Designing a nanobody against an Enterobacteriaceae lysozyme

The target is a lysozyme from Enterobacteriaceae, or possibly one domain of it: MPHISSRFSSACIAFIKQWQGLSLEKYRDRQGNWVIGYGHMLTPDETLTFITPDQAEAFLLDDLNSCDMLLQNCLPELNDRFQRETLIALMFSIGHQRFYH

The binder is a nanobody that starts as: QVQLVESGGGLVQAGGSLRLSCAASGSTFSFTIMGWYRQAPGKQRELVATIVNNGFTIYADSVKGRFTISRDNAKNTVYLQMNSLKPEDTAVYYCRHIDLSTPGPSDYWGQGTQVTVSS

Predicted starting complex, target first:
């Protein structure tokens, strides 16, 4: 595993978990997408129905890294860590991840 | 395809105010970031202010307290209210539109509008 957790504060992670809530069983959103964990959108190749809390954590950290990489590509000038984490948290709250997985 | 039309630039005396507008056409609902950048002669382009479609804002330290970014989602338009203008605010101001909801995110820039602050 890459050192994803060292790039994000515990406060940021806790805030996102609280906003997203946790589902250990997959469910369909209004658009027909399968979702699991802390708002993780499953790809068509993923056949998971249930996950463990540890798997939900792993999905969250992968999604956080994907958001951070997207911001590095689009807003490299925004280099203040607090502002970046705040924007990543807002990306989660708006449902950002449906298109970049 | 998104097209950006800036307006509101011009010449103003130090201490004055201007309001910039940037209308985005061709944009669909998605997760978007709009903002203003500026470039003075001989300097690198720098971030001035950014707004997310839910109203969250980020400002450069040099403009904090003097500039206010706002967004009208119904008109898909972003505004930059610039108060207490200084000669060092003289630059071409560019509107930027980033759509983060698509693979290979869309990134559009306006043509720029000149702001000149005389001493």

The site is a largely hydrophobic set of helices and loops between target C67 and H101. Initially, binder F31 in CDR1 meets target M91 and I94, CDR2 covers target L78, T86, L87 and L90, and CDR3 gathers around target L70, C74 and L75. Numbering runs sequentially along each chain, without an antibody scheme.

All structures and binding effects here are computed predictions; none has been measured. Each variant makes replacements in the current lead, meaning the best binder so far.

1. What does F56L+I58L+Y59D do to CDR2, where F56 rests on target T86, L87 and L90, I58 meets target L78, and Y59 grazes target Q83? Prediction: the variant is expected to bind more weakly. Its placement is uncertain, but losing the F56 ring may leave the target's leucines poorly covered.

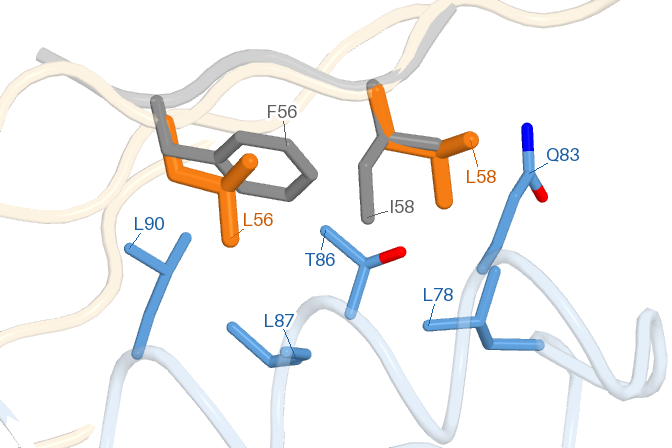
F56L+I58L laid onto the earlier pose near target L78, T86, L87 and L90, with old side chains gray, new ones orange and target residues blue. The close-ups each come from a single predicted structure, whose polar contacts are dashed; a bond that most other predictions lack is treated as absent in the text.

2. Binder I58 contacts target L78, I98 contacts target C74 and L75, and P105 contacts target L70 and C74. How does I58W+I98Y+P105V fare? Prediction: these replacements are expected to hurt. No reliable pose emerges. The larger rings might crowd the interface, though no single replacement can be blamed.

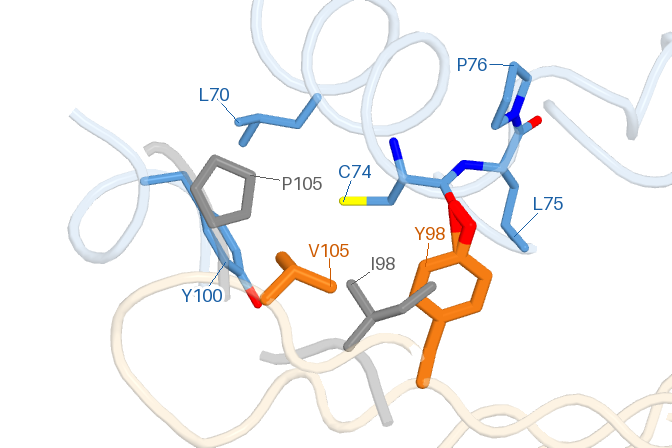
I98Y+P105V beside target L70, C74 and L75.

3. What about I58L+L100F+P103V, given that I58 lies against target L78, L100 against target L70 and C74, and P103 against target F99? Prediction: the set is predicted to destabilize the complex. The new contacts are unresolved. Every side chain stays nonpolar, which suggests that shape matters as well as hydrophobicity.

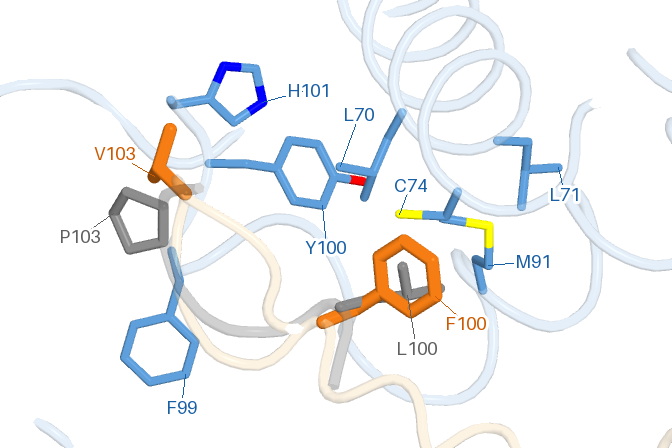
L100F+P103V laid onto the earlier pose near target L70, C74 and F99.

4. At the base of CDR3, R96 forms a hydrogen bond to the backbone of target C74. What follows from R96P? Prediction: weaker binding is expected. The pose is uncertain, but proline cannot donate that hydrogen bond and may also distort the strand leading into the loop.

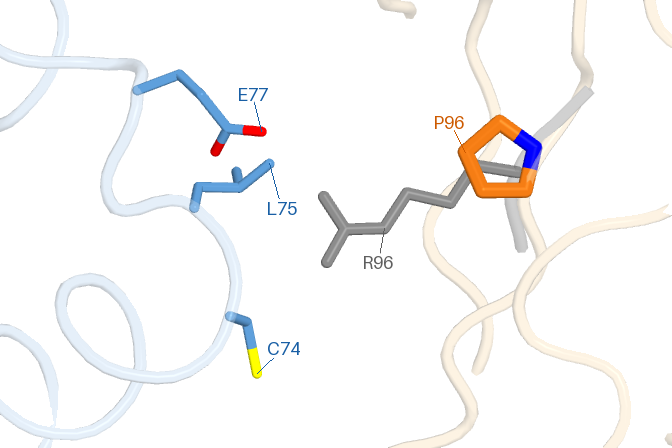
R96P laid onto the earlier pose beside target C74, L75 and E77.

5. How does F56R+Y59F affect CDR2, with F56 covering target T86, L87 and L90 and Y59 just reaching target Q83? Prediction: the pair is expected to hurt. The variant cannot be placed reliably. A charge facing leucines is a plausible cause, although the loss of the Y59 hydroxyl is not tested separately.

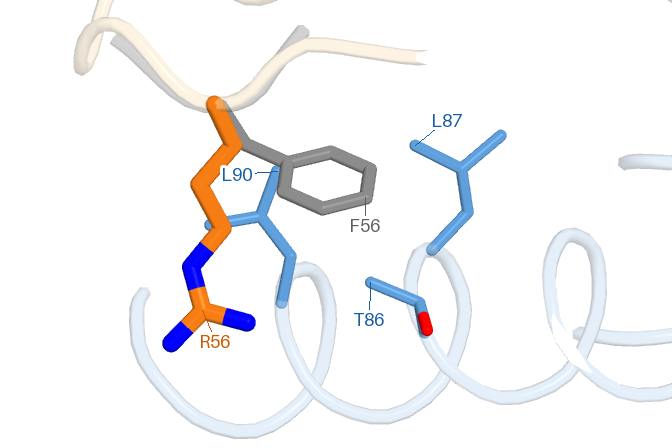
F56R with target T86, L87 and L90.

6. In CDR3, P105 sits against target L70 and C74. What happens with P105Y? Prediction: this variant is predicted to bind more tightly, and it becomes the current lead. Y105 keeps the contact with target C74 but not L70. The ring may cover that surface better, or removing proline may let the loop relax; the contacts do not decide between these readings.

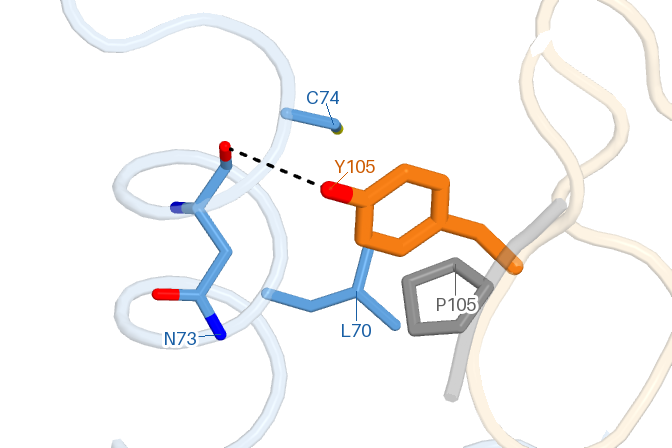
P105Y with target L70, N73 and C74.

7. Binder F31 now nestles against target L87, M91 and I94, I98 meets target C74 and L75, and S101 has no lasting partner. Where does F31D+I98F+S101F take the design? Prediction: it is predicted to destabilize the complex greatly. No dependable pose results. Putting aspartate on a nonpolar patch probably carries a steep cost in lost hydration, and the added rings may contribute.

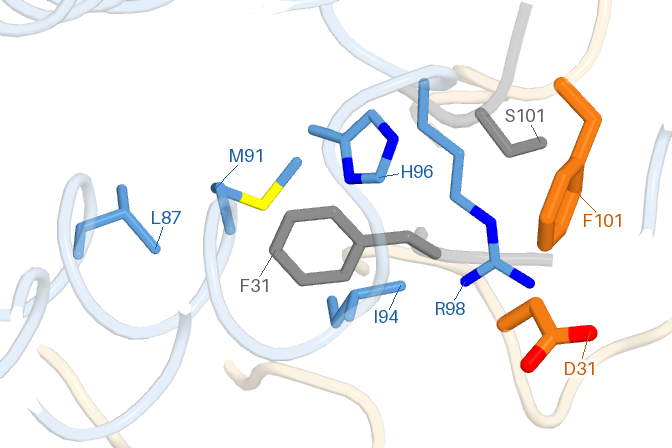
F31D+S101F with target L87, M91, I94 and R98.

8. In the current lead, L100 of CDR3 leans on target L70. What does L100A do? Prediction: the replacement is expected to hurt. Alanine's contacts are unclear, but a methyl group probably cannot fill the hydrophobic space that leucine occupies.

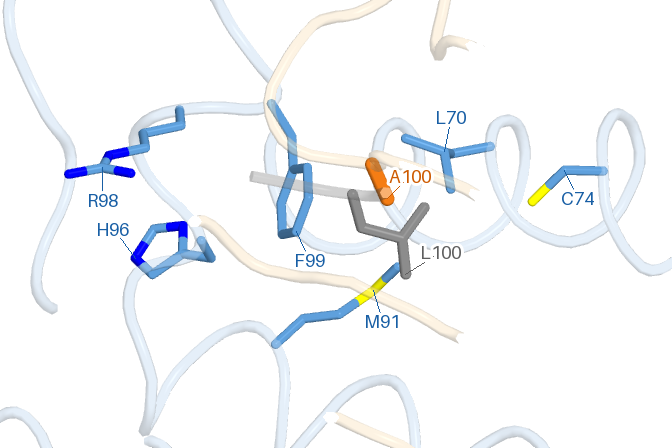
L100A among target L70, C74 and M91.

9. And what if L100E places an acid at that same contact with target L70? Prediction: the variant is predicted to bind far more weakly. Its pose is also unsettled. The penalty exceeds alanine's, suggesting that a negative charge here adds a cost beyond the lost packing.

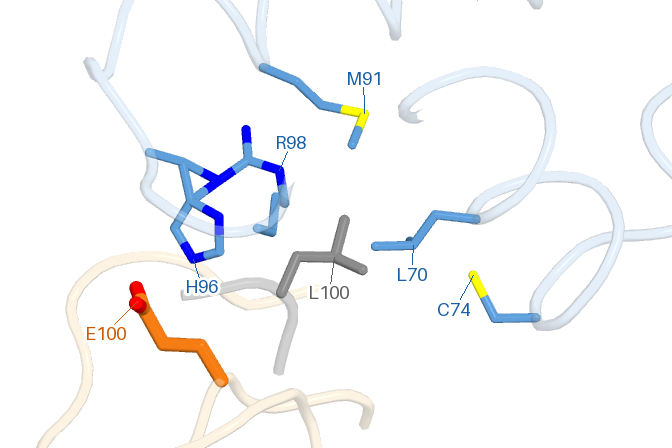
L100E laid onto the earlier pose among target L70, C74 and M91.

10. Binder R96 bonds to the backbone of target C74, L100 touches target L70, and Y105 rests on target C74. What comes of R96F+L100S+Y105V? Prediction: the combination is expected to hurt badly. There is no trustworthy pose, but removing a hydrogen bond donor while shrinking neighboring side chains plausibly loosens much of CDR3.

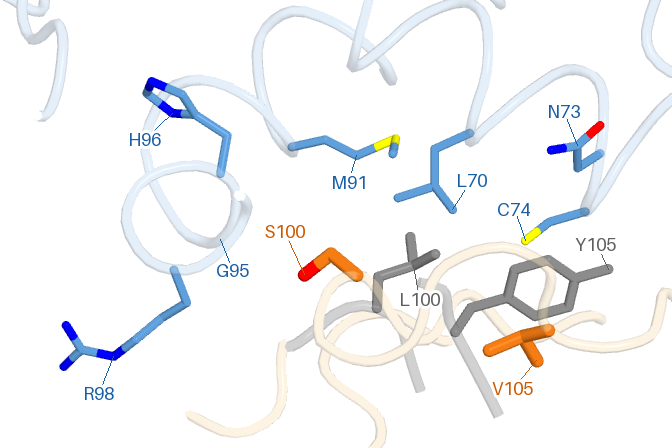
L100S+Y105V near target L70, N73, C74 and M91.

11. What is the effect of F31Y+I58Q+T102G, where F31 contacts target L87, M91 and I94, I58 contacts target L78, and T102 brushes target R98? Prediction: a less stable complex is expected. The new arrangement is uncertain. Polar groups at 31 and 58 may suit their nonpolar partners poorly, and glycine may make CDR3 more flexible.

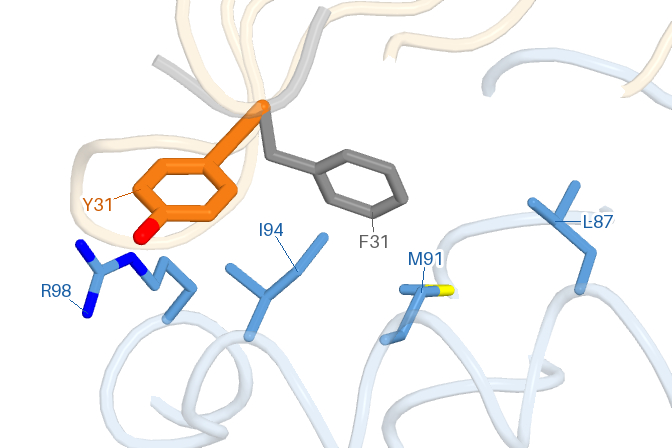
F31Y with target L87, M91 and I94.

12. In CDR2, N54 only skims target L90, while S106 in CDR3 makes no regular contact. Does N54V+S106L matter? Prediction: the pair is expected to help, and both replacements enter the current lead. Neither new side chain holds a steady contact. Binder Y37 also loses a hydrogen bond to target E77, and binder I98 loses touch with target L75, so the contacts do not explain the gain.

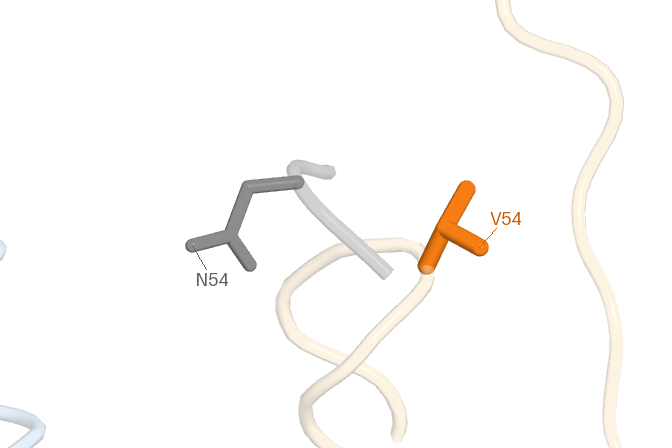
N54V with the old binder laid onto the new pose and no target residue close enough to draw.

13. Binder F31 now meets target M91 and I94, its CDR1 neighbor I33 meets target L75 and L87, and I58 meets target L78. How does F31L+I33L+I58K compare? Prediction: it is predicted to bind more weakly. L31 adds target L87 and L90, and CDR3 gains some packing, but L33 loses target L87 and K58 only grazes target L78 and its surroundings. The losses at 33 and 58 may outweigh the gains.

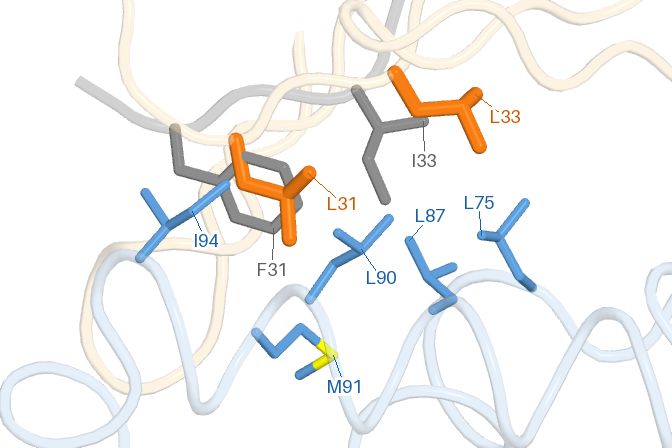
F31L+I33L with target L75, L87, L90, M91 and I94.

14. In CDR2, T57 lightly touches target Q83. What does T57I bring? Prediction: it is expected to hurt. I57 touches Q83 just as lightly, and binder F31 gains contact with target L87. These contacts leave the decline unexplained, though a nonpolar side chain left mostly unburied could play a part.

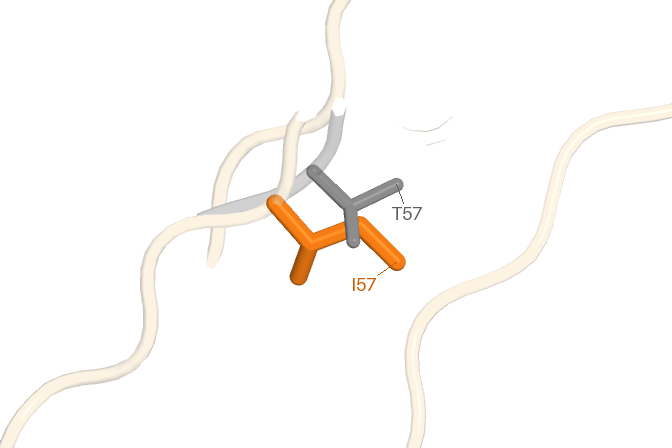
T57I, with no target residue near enough to show.

15. In CDR3, T102 currently has no consistent partner. What changes with T102S? Prediction: binding is expected to stay about the same, so the current lead keeps threonine. S102 brushes target R98, and binder Y105 picks up target N73. The threonine methyl appears to matter little in this pose.

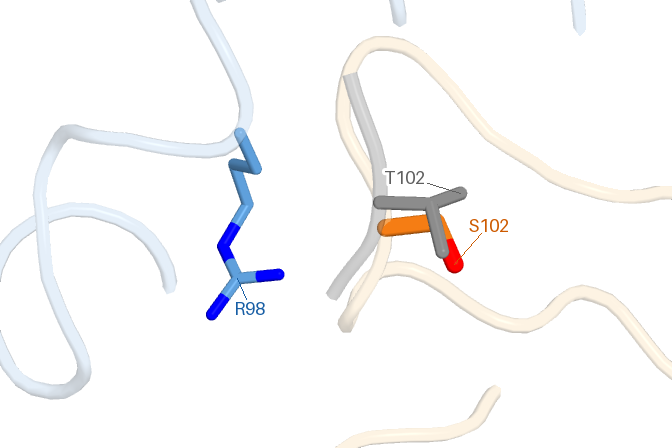
T102S beside target R98.

16. What does N53L+R96F do, given that N53 in CDR2 has no firm contact and R96 bonds to the backbone of target C74? Prediction: it is predicted to destabilize the complex. L53 reaches target I94, and F96 meets target L75. Elsewhere, binder R45 forms a salt bridge with target E77, binder L47 and V52 gain packing, and binder F56 loses target Q83. These gains may not repay the missing backbone hydrogen bond, a reading that fits R96P too.

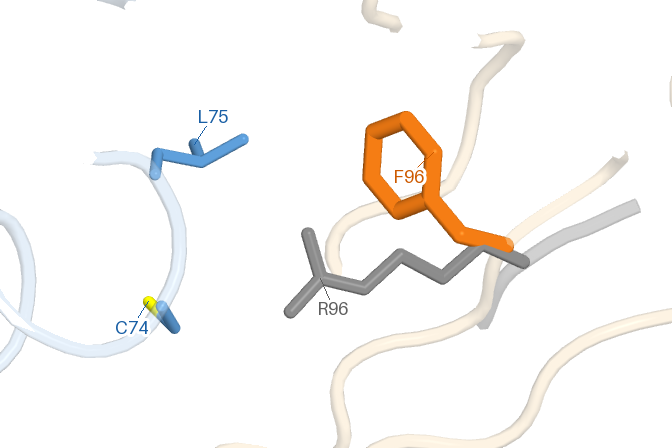
R96F beside target C74 and L75.

17. By now, P103 in CDR3 makes no persistent contact. What results from P103I? Prediction: the replacement is expected to be roughly neutral, and it is not kept. I103 settles against target M41 and F99, while binder T102 gains target C67. Extra packing at this edge apparently adds little.

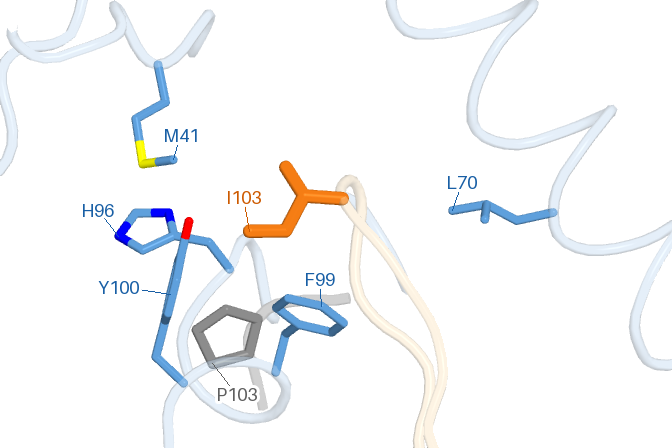
P103I near target M41 and F99, with the old binder laid onto the new pose.

18. In CDR2, V52 rests on target L87; in CDR3, P103 lacks a steady partner and G104 skims target L70. How does V52T+P103S+G104M turn out? Prediction: it is predicted to stabilize the complex and becomes the current lead. The new side chains make only glancing contacts, T52 with target L87 and L90, and S103 and M104 with target L70. However, the pose shifts: binder S30 gains hydrogen bonds to the backbone of target I94 and Q97, and binder Y37 regains its bond to target E77. The benefit probably comes from this repositioning, which cannot be assigned to any one replacement.

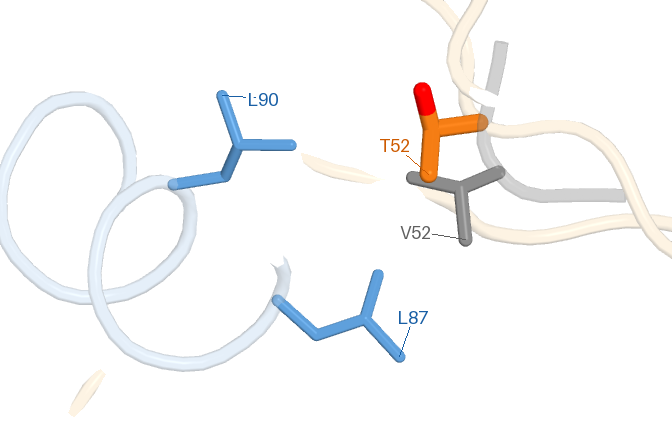
V52T with target L87 and L90.

19. In CDR1, I33 lies against target L87. What does the smaller side chain of I33V do? Prediction: the variant is predicted to bind more weakly. V33 holds no steady contact, the hydrogen bonds from binder S30 disappear, and binder T102 leaves target C67. Isoleucine's extra carbon may brace the pose that allows those interactions.

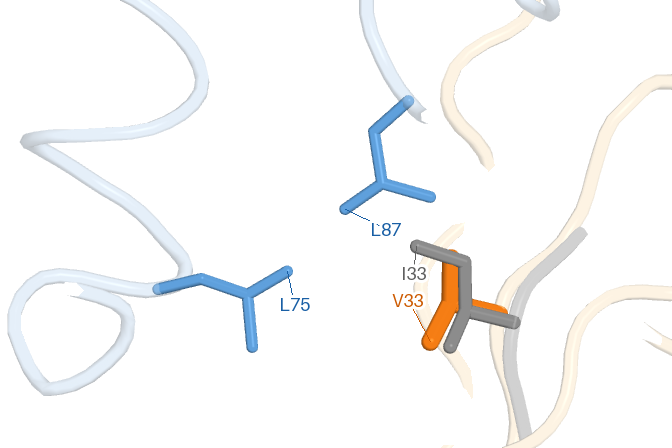
I33V with target L75 and L87.

The best design is variant 18, which carries V52T+N54V+P103S+G104M+P105Y+S106L. It is predicted to bind far more tightly than the start, with moderate confidence in the modelled interface.

Its sequence is: QVQLVESGGGLVQAGGSLRLSCAASGSTFSFTIMGWYRQAPGKQRELVATITNVGFTIYADSVKGRFTISRDNAKNTVYLQMNSLKPEDTAVYYCRHIDLSTSMYLDYWGQGTQVTVSS

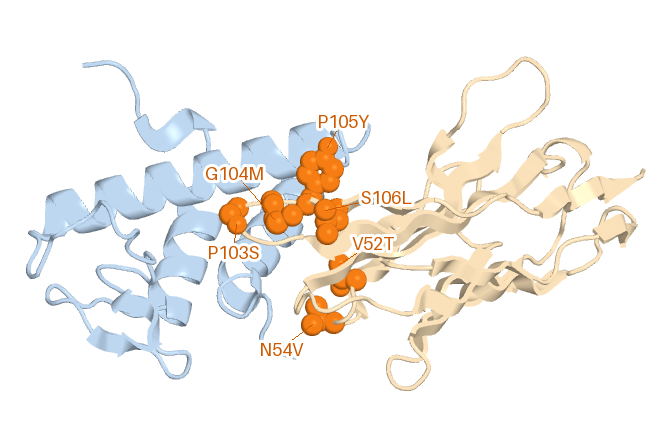
The whole final complex, with the target pale blue, the binder pale orange and side chains that differ from the start as orange spheres.

For this target, the predictions favor a well-fitted hydrophobic face. Binder F31 supplies a ring for target L90, M91 and I94, and F56 supplies another for target Q83, T86 and L87. Isoleucine suits binder 33 against target L87, 58 against target L78, and 98 against target C74 and L75. Leucine suits binder 100, which ends up on target M91, and tyrosine suits 105, beside target N73 and C74. Single replacements support the choices at 33, 100 and 105, while the others rest on combined changes.

Around that face, the predictions favor hydrogen bonds from binder R96 to the backbone of target C74, from S30 to the backbone of target I94 and Q97, and from framework Y37 to target E77. They argue against removing R96, shrinking I33 or L100, and above all placing an acid at 100. Less directly, they also discourage charged or polar side chains at binder 31, 56 and 58.